# Side-chain replacements in a nanobody against a DUF1934 protein

The target was the DUF1934 domain-containing protein from *Eggerthia catenaformis*.

Target sequence: MNKQIHYKAIFQNNQNQNKVEYCRIGNYEYQESLHHLSFDIEETPVHISYNEHQVKLVHGTSELNFKKDIEIANSYQTPYGNIEMISKIRNMKADDHKLHLIYDLYQDNHLITTVYLLVKFEDIHS

Starting nanobody, numbered sequentially along the chain: DVQLVESGGGLVQPGGSLRLSCAASESIFILDYFAWYRQGPGEQRELVAVILTERKTIYADSVKGRFTISRDNAKNMVYLLMSNLRPEDTAVYYCNRNAKEPWGQGTQVTVSS

Modelled complex:
């Protein structure tokens, strides 16, 4: 089912910020007790699957997993070696029309970034 | 399309330094990874340096200790600081995002007395 998807992310490390914002037409489905969003950012596929307890963020070939109240180890391969990161949710609000996720990424016990992610989606008006 | 534009090359004497820049036309995400490659006259393109995360970098043995790769995600920039340059570092230098084509035009570095 097609939706208008508003994606906003703020990446914070120390005193630096990087902000991105996109509005895209994408696909929404509710399946296996998860909300599934699919759209493209700058020709790269993005898939977001979530419910009240967990989130999966896929950007191209990269995947980050999150579960409420626990840290998740993420590993993804590159032609140059593996990237290992620990993901941790600071705060999450999720329902059938938005995901608001604040999370931390750690590498080797160092905080790499905190990300403030808001994804909203709504019916397309004719 | 995502585009990368290399700059900062030039003519330098042996022992000199240069900083190459790679400007991304689109936002850099935290999980993006970048590499610098170089291609000398009549040679194949070879890996020089990789930045997987701000804390994990990889260098070719021939440049280790002399070159430093870095990134500034807020400015959409990747850098290669080259020190103690040698004639064999003469090449066109290319940056690359996520190990994907296409390659940019590159930036020429010439080390000559």
């Amino acid at each position: 089912m097609n939706k208008q998807i508003h994606y906003k992310a703020i990446f914070q490390n120390n005193q630096n910020q990087n902000k991105v914002e996109y509005c895209r037409i994408g696909n929404y489905e509710y399946q296996e007790s998860l909300h599934h969003l699919s759209f493209d950012i700058e020709e790269t596929p993005v898939h977001i699957s979530y419910n009240e307890h967990q989130v999966k963020l896929v950007h191209g070939t990269s995947e980050l997993n999150f579960k409420k109240d626990i840290e998740i180890a993420n590993s993804y391969q590159t032609p140059y070696g593996n990237i290992e990161m620990i993901s941790k949710i600071r705060n999450m609000k999720a329902d059938d029309h938005k995901l608001h996720l604040i999370y931390d990424l750690y590498q080797d016990n160092h905080l790499i970034t905190t990300v403030y992610l808001l994804v909203k989606f709504e019916d397309i008006h004719s | 399309d995502v585009q990368l534009v290399e700059s900062g090359g030039g003519l330098v004497q042996p022992g000199g330094s240069l900083r190459l820049s790679c400007a991304a036309s689109e936002s850099i995400f935290i999980l993006d990874y970048f590499a610098w490659y170089r291609q000398g006259p009549g040679e194949q393109r070879e890996l020089v340096a990789v930045i997987l995360t701000e804390r994990k970098t990889i260098y070719a043995d021939s440049v280790k200790g002399r070159f430093t790769i870095s990134r500034d995600n807020a400015k959409n920039m990747v850098y290669l600081l080259m020190s103690n340059l040698r004639p064999e570092d003469t090449a066109v230098y290319y940056c690359n995002r996520n190990a994907k084509e296409p390659w940019g035009q590159g930036t020429q570095v010439t080390v000559s007395s």

All structures and effects on binding described here were computed, and none was measured experimentally.

## L31R

Replacing L31 with arginine in the nanobody's CDR1 left predicted binding about the same, and the starting design was retained. The leucine had rested against target S62, L64, Y76 and M85. Arginine kept L64, hydrogen-bonded to H59 and made a backbone hydrogen bond to Y76. Its polar contacts may have offset the loss of nonpolar packing against M85.

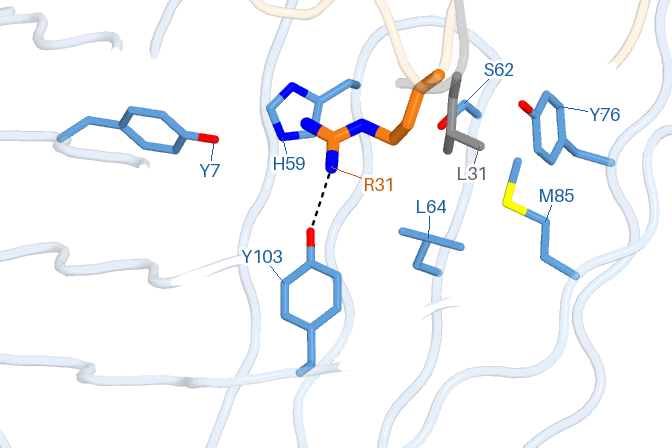
L31R is shown with the old side chain in gray, the new one in orange and target residues, including H59, L64, Y76 and M85, in blue. Each close-up shows one of several predicted models, with close polar atoms joined by dashes; a bond that most other predictions lack is treated as absent in the text.

## Y33L and A35F

Together, the CDR1 replacements Y33L and A35F were predicted to weaken binding greatly. No reliable complex was obtained, so the new contacts were unknown. Nanobody Y33 had lain against the target loop formed by T78, P79 and Y80, and A35 had also touched Y80. Removing one ring may have cost packing, while adding another may have crowded Y80, but the effects could not be separated.

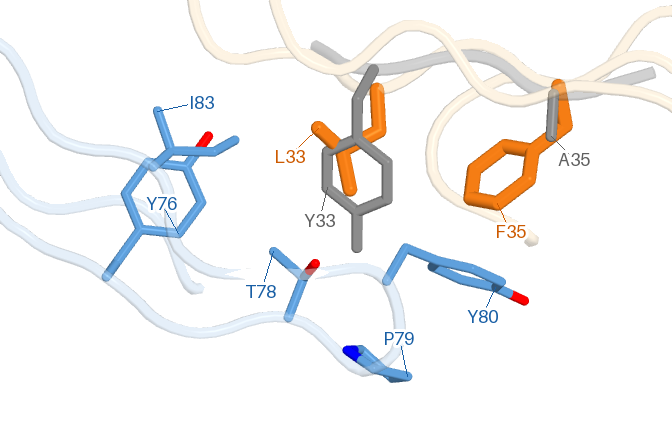
Y33L and A35F are shown near target T78, P79 and Y80.

## L52P and N96E

A large loss of binding was predicted for L52P in CDR2 combined with N96E in CDR3. The variant could not be placed on the target with confidence. Nanobody L52 had contacted target T78, Y80 and I83, whereas N96 only grazed Y80. Proline could have distorted the CDR2 backbone, and glutamate could have been costly to bury near an aromatic ring.

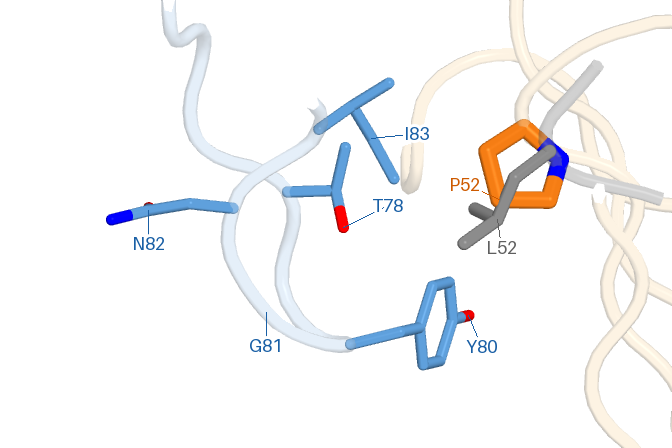
L52P is shown near target T78, Y80 and I83.

## L31N, Y33E and I58F

The variant carrying L31N and Y33E in CDR1 and I58F in CDR2 was predicted to bind far more weakly, and its binding mode was uncertain. Nanobody L31 had covered target L64 and M85, while Y33 and I58 both met Y80. Smaller polar groups at 31 and 33 plausibly gave up too much nonpolar surface, although the bulkier ring at 58 may also have contributed.

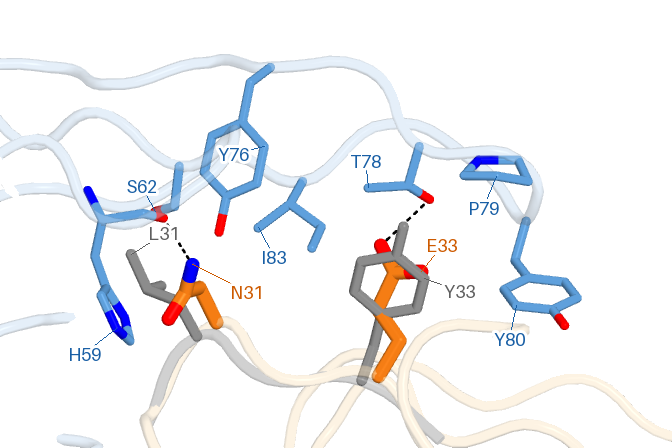
L31N and Y33E are shown with target S62, Y76, T78, P79 and Y80.

## E26N and L52F

Pairing E26N in CDR1 with L52F in CDR2 was predicted to strengthen binding. Nanobody E26 had placed its negative charge near target E42, and asparagine kept that contact without the likely repulsion. Phenylalanine met the same target residues as leucine: T78, Y80 and I83. Nearby, nanobody T53 moved from target M85 to I112, and nanobody K56 exchanged a hydrogen bond to the N82 backbone for contact with Q107. Relief of repulsion was a plausible explanation, but neither replacement was isolated. Both were carried forward in the best design so far.

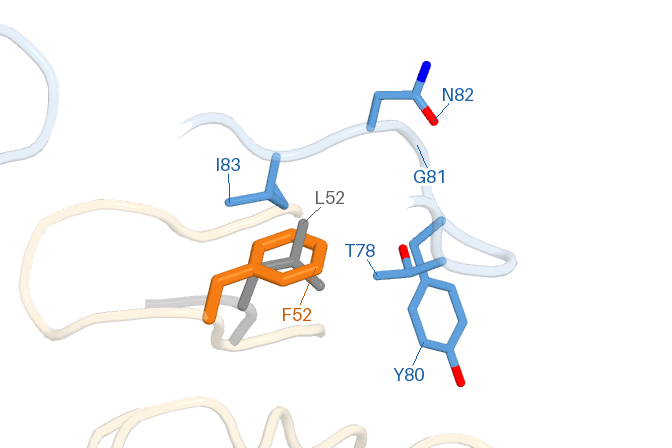
L52F is shown beside target T78, Y80 and I83.

## N26D, F29L and A35K

Three CDR1 replacements, N26D, F29L and A35K, sharply weakened predicted binding relative to the best design so far. The model gave no dependable arrangement of the two proteins. Aspartate returned a negative charge to the position facing target E42, leucine removed the ring that had touched H59, and lysine put a long charged chain where alanine had met Y80. Any of these could have been responsible.

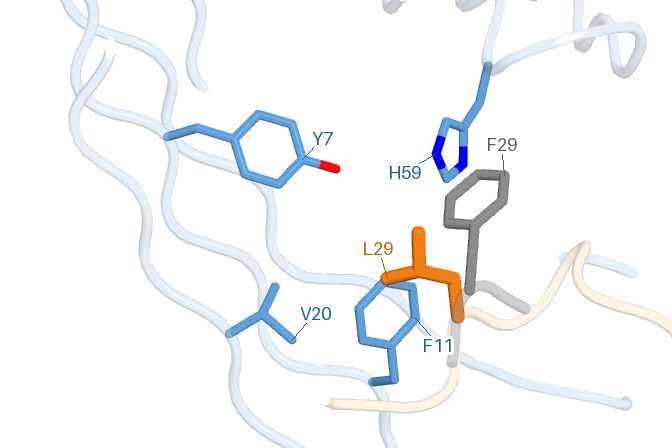
F29L is shown with target F11, V20 and H59.

## N26E, E54Y and A99N

Binding was predicted to weaken substantially with N26E in CDR1, E54Y in CDR2 and A99N in CDR3. Glutamate again brought like charges together at target E42. Nanobody Y54 hydrogen-bonded to target N13, which E54 had only brushed, and reached I112 as nanobody T53 lost it. Nanobody N99 kept alanine's contact with target P79 and added a hydrogen bond to Y80. Renewed repulsion may have contributed, but the contacts did not account for so large a loss.

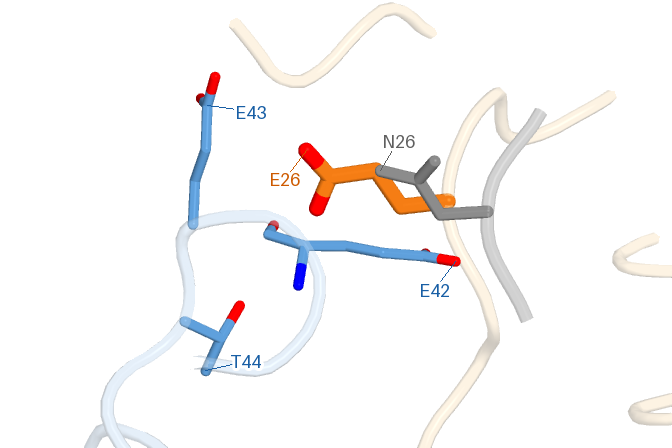
N26E is shown next to target E42, E43 and T44.

## F29Y

The single CDR1 replacement F29Y was predicted to strengthen binding. Both rings lay against target H59, and no hydrogen bond was seen for the added hydroxyl. Elsewhere, nanobody E54 gained a hydrogen bond to target N13, and nanobody I58 lost contact with Y80. Tyrosine may have suited a partly polar environment while preserving the ring, although the local contacts did not explain the gain. With Y29 added to N26 and F52, this variant became the best design so far.

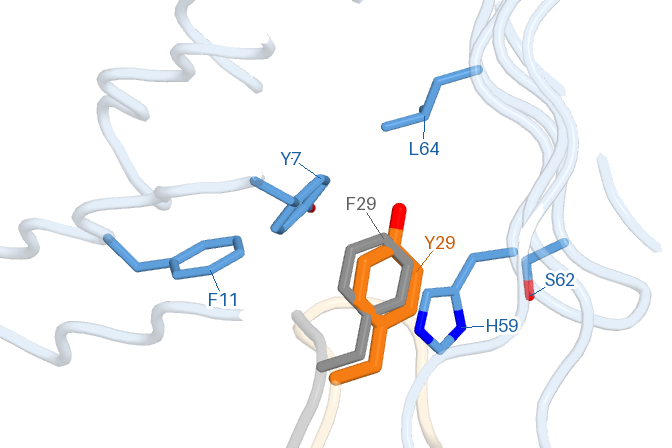
F29Y is shown among target F11, H59, S62 and L64.

## F52I

F52I in CDR2 made no appreciable difference to predicted binding and was not adopted. Phenylalanine had contacted target T78 and I83, whereas isoleucine met Y76 and T78. Nanobody Y29 and I58 gained contacts with target F11 and Y80, respectively, while nanobody T53 and K56 lost theirs with I112 and Q107. The result suggested that position 52 did not need an aromatic ring.

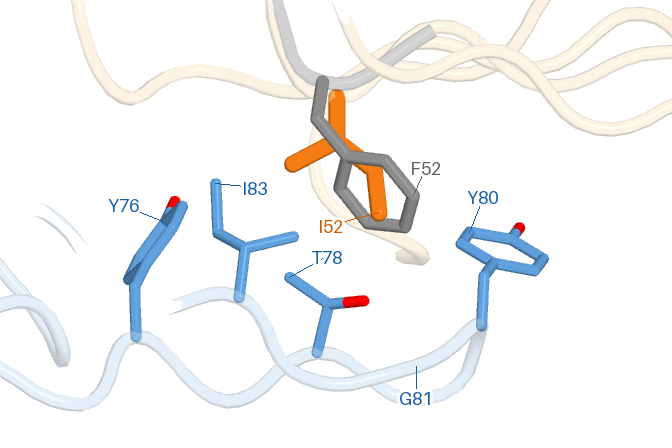
F52I is shown with target Y76, T78, Y80 and I83.

## Y29H

Histidine in place of nanobody Y29 was predicted to weaken binding. It still touched target H59, and no other contact changed. The smaller, more polar ring may have covered this site less effectively, though the contacts alone did not distinguish the two. Y29 stayed in the best design so far.

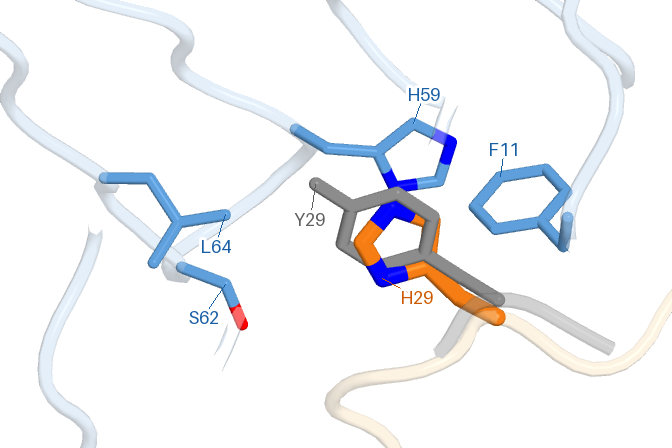
Y29H is shown near target F11 and H59.

## Y33M and R55V

Weaker binding was predicted when Y33M in CDR1 was combined with R55V in CDR2. Methionine retained target T78 and Y80 but lost P79. Valine touched target Q107, H110 and I112 but could not reproduce arginine's hydrogen bond to H110. Nanobody A99 gained contact with target Y80. Aromatic rings often sit well against proline, so either that lost pairing or the missing hydrogen bond could have explained the decline.

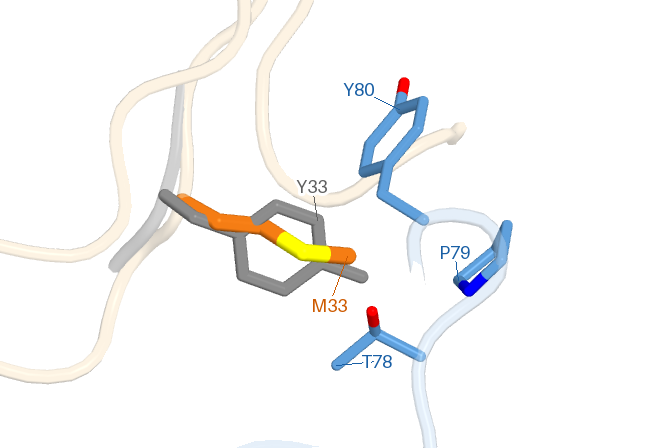
Y33M is shown against target T78, P79 and Y80.

## Y29I and L31Y

The CDR1 pair Y29I and L31Y was predicted to weaken binding severely. Nanobody residue 29 left target H59 for F11 and V20. Nanobody Y31 took up H59, kept L64 and hydrogen-bonded to target Y103, but gave up S62 and M85. A backbone hydrogen bond between nanobody S27 and target E42 also disappeared. These shifts suggested that CDR1 had settled less favorably, without showing which replacement was responsible.

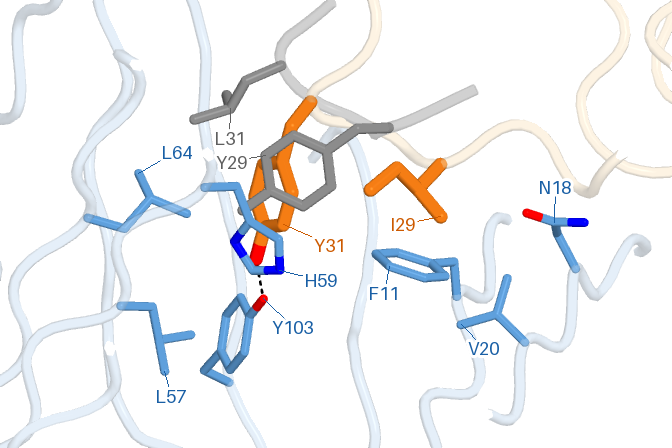
Y29I and L31Y are shown with target F11, V20, H59, L64 and Y103.

## F52Y and T53S

Predicted binding was essentially unchanged by F52Y with T53S, both in CDR2. Tyrosine preserved contact with target T78 and I83 and added a hydrogen bond to T78. Serine kept threonine's hydrogen bond to target Q107 and its contact with I112, but packed less against Q107. Nanobody L31 also lost target M85. The gains and losses may have canceled, and neither replacement was kept.

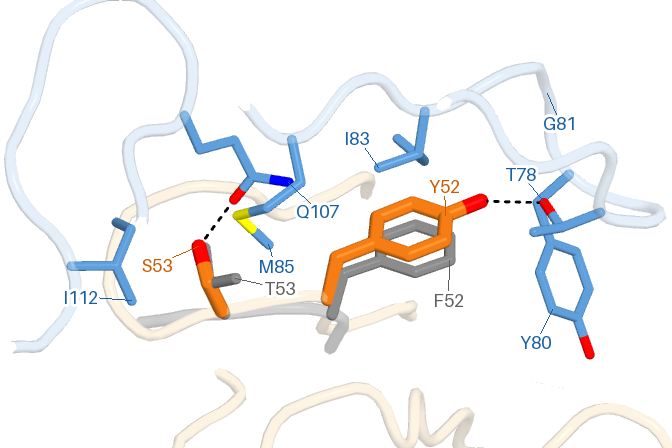
F52Y and T53S are shown with target T78, I83, Q107 and I112.

## L31W and V50M

Combining L31W in CDR1 with V50M in CDR2 produced a steep drop in predicted binding. Tryptophan retained target S62 and L64 and reached F11 and H59, but lost M85. Methionine, like valine, touched target Y80. Although nanobody Y29 and Y33 found additional partners, Y33 lost target P79, F52 lost T78, and E54 lost its hydrogen bond to N13. One or both larger side chains may have displaced the nanobody from its earlier fit.

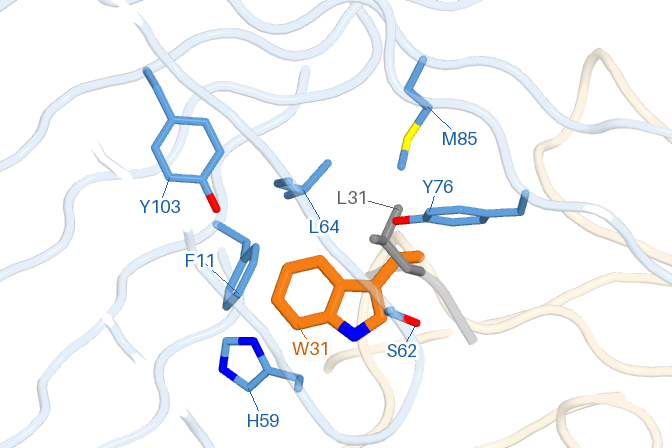
L31W is shown among target F11, H59, S62, L64 and M85.

## I30L, R55D and A99G

A variant with I30L in CDR1, R55D in CDR2 and A99G in CDR3 was predicted to bind more weakly than the best design so far. Leucine preserved isoleucine's contacts with target F11, L105 and T113. The short aspartate lost arginine's hydrogen bond to target H110 and scarcely reached I112, while glycine lost alanine's contact with P79. The losses at nanobody positions 55 and 99 therefore seemed the likelier causes.

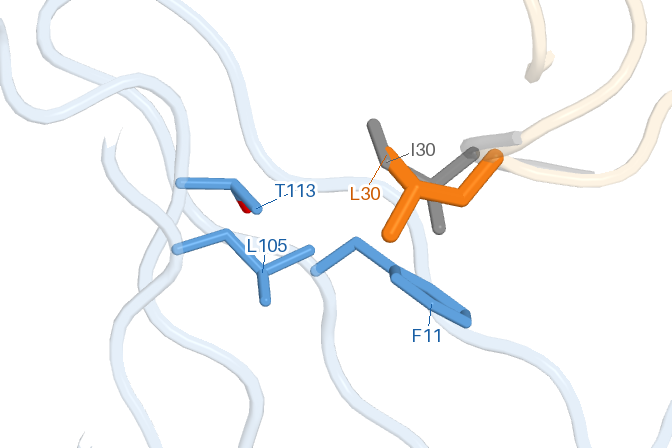
I30L is shown beside target F11, L105 and T113.

## K56D

The CDR2 charge reversal K56D was predicted to weaken binding. Aspartate kept lysine's contact with target Q107 and added a hydrogen bond to it. Nanobody A99 gained target Y80, but nanobody E54 lost its hydrogen bond to N13. That loss, or a negative charge in the vicinity of target D108, may have outweighed the new bond, although no direct repulsive contact was seen.

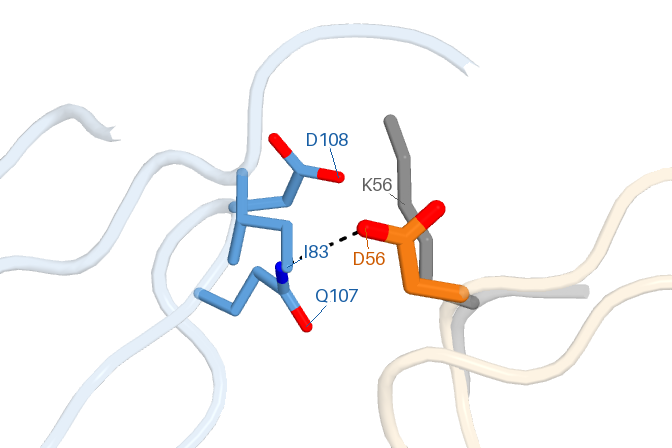
K56D is shown with target I83, Q107 and D108.

## N26K, F52L and T53A

N26K in CDR1, together with F52L and T53A in CDR2, was predicted to strengthen binding. Lysine kept the contact with target E42 and formed a salt bridge with E43. The restored leucine touched target T78, Y80 and I83 and made a backbone hydrogen bond to Q107. Alanine gave up threonine's hydrogen bond to Q107 and instead met target I83. Nanobody E54 lost target N13 but gained I112 and a backbone hydrogen bond to Q107.

Complementary charge and a resettled CDR2 may both have helped, but their shares could not be assigned. All three replacements joined Y29 in the best design so far.

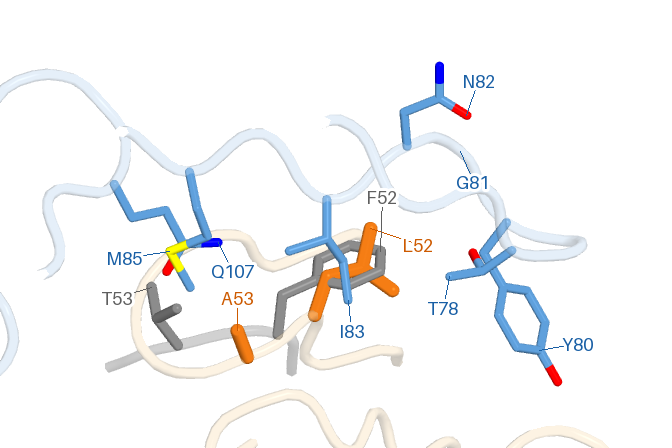
F52L and T53A are shown with target T78, Y80, I83 and Q107.

## Y29F

Returning nanobody Y29 to phenylalanine weakened predicted binding. The ring remained against target H59, but the neighboring nanobody I30 lost target F11. This agreed with the earlier comparison of the two residues and suggested that the hydroxyl might help position CDR1 indirectly. Tyrosine was retained.

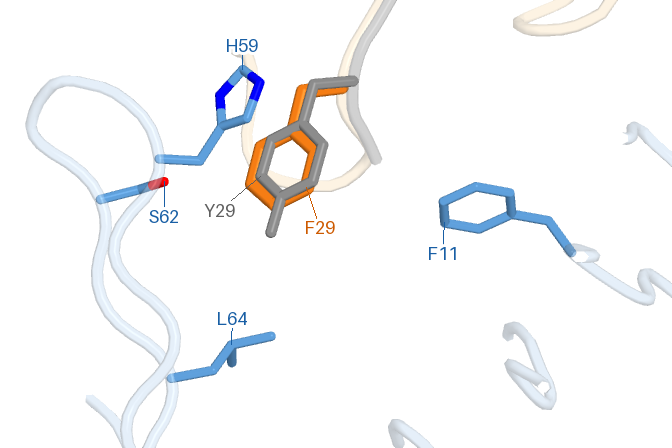
Y29F is shown near target F11, H59 and L64.

## Y29D

For Y29D in CDR1, the prediction was much weaker binding. Aspartate hydrogen-bonded to target H59 but no longer packed against it. Nanobody S27 also lost a hydrogen bond to target Y22, and framework Y37 lost its packing against target Y80. A small charged group was apparently a poor substitute for a broad ring, even with a new hydrogen bond.

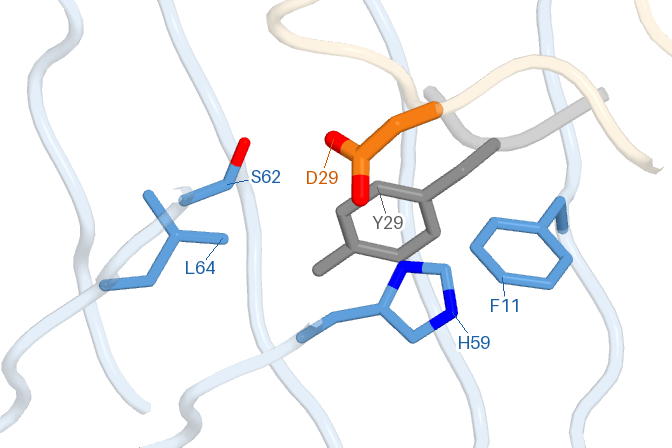
Y29D is shown with target F11, H59, S62 and L64.

## Final design

The best design overall came from the N26K, F52L and T53A variant. It differed from the start by E26K, F29Y and T53A, since position 52 had returned to leucine. It was predicted to bind far more strongly than the starting nanobody, with a confidently modeled interface.

Final sequence: DVQLVESGGGLVQPGGSLRLSCAASKSIYILDYFAWYRQGPGEQRELVAVILAERKTIYADSVKGRFTISRDNAKNMVYLLMSNLRPEDTAVYYCNRNAKEPWGQGTQVTVSS

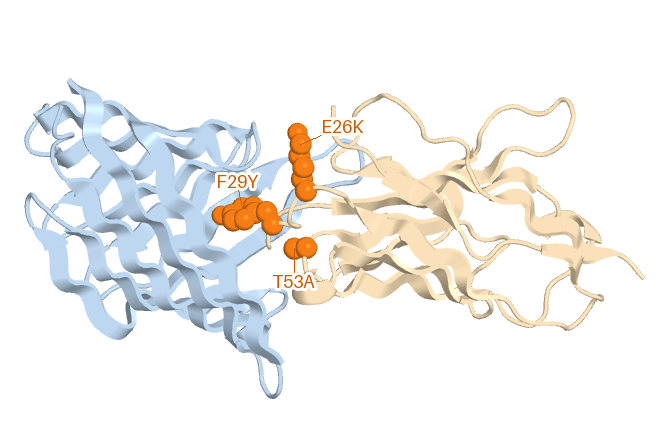
The final complex is shown with the target in pale blue, the nanobody in pale orange and the side chains that differ from the start as orange spheres.

## What the predictions favored against this target

The favored interface enclosed the target loop from T78 to Y80. Nanobody Y33, A35, Y37, L47, V50, L52 and I58 surrounded target Y80, Y37 also hydrogen-bonded to it, and A99 touched P79. This arrangement used an aromatic ring at 33 and compact nonpolar side chains at 35 and 50. Variants that altered those positions had weaker predicted binding, though each carried other replacements. Position 52 accommodated leucine, isoleucine, phenylalanine and tyrosine, but the variant containing proline fared poorly.

In CDR1, the clearest preference was for tyrosine at 29, against target H59, over phenylalanine, histidine and especially aspartate. Nanobody I30 and L31 covered the largely nonpolar surface of target F11, L64, M85 and L105. Arginine was tolerated at 31, whereas combinations containing asparagine or a large aromatic residue there were strongly disfavored. Facing target E42 and E43, the gains came in variants with a neutral or positive residue at nanobody position 26.

In CDR2, the predictions favored designs with a small residue at 53, arginine at 55 reaching target H110, and lysine rather than aspartate at 56. Overall, they argued against acidic side chains at nanobody positions 26, 29, 55 and 56, against extra bulk at 35 and 50, and against trading well-fitted packing for an isolated hydrogen bond. Of these cautions, only those at 29 and 56 rested on single replacements.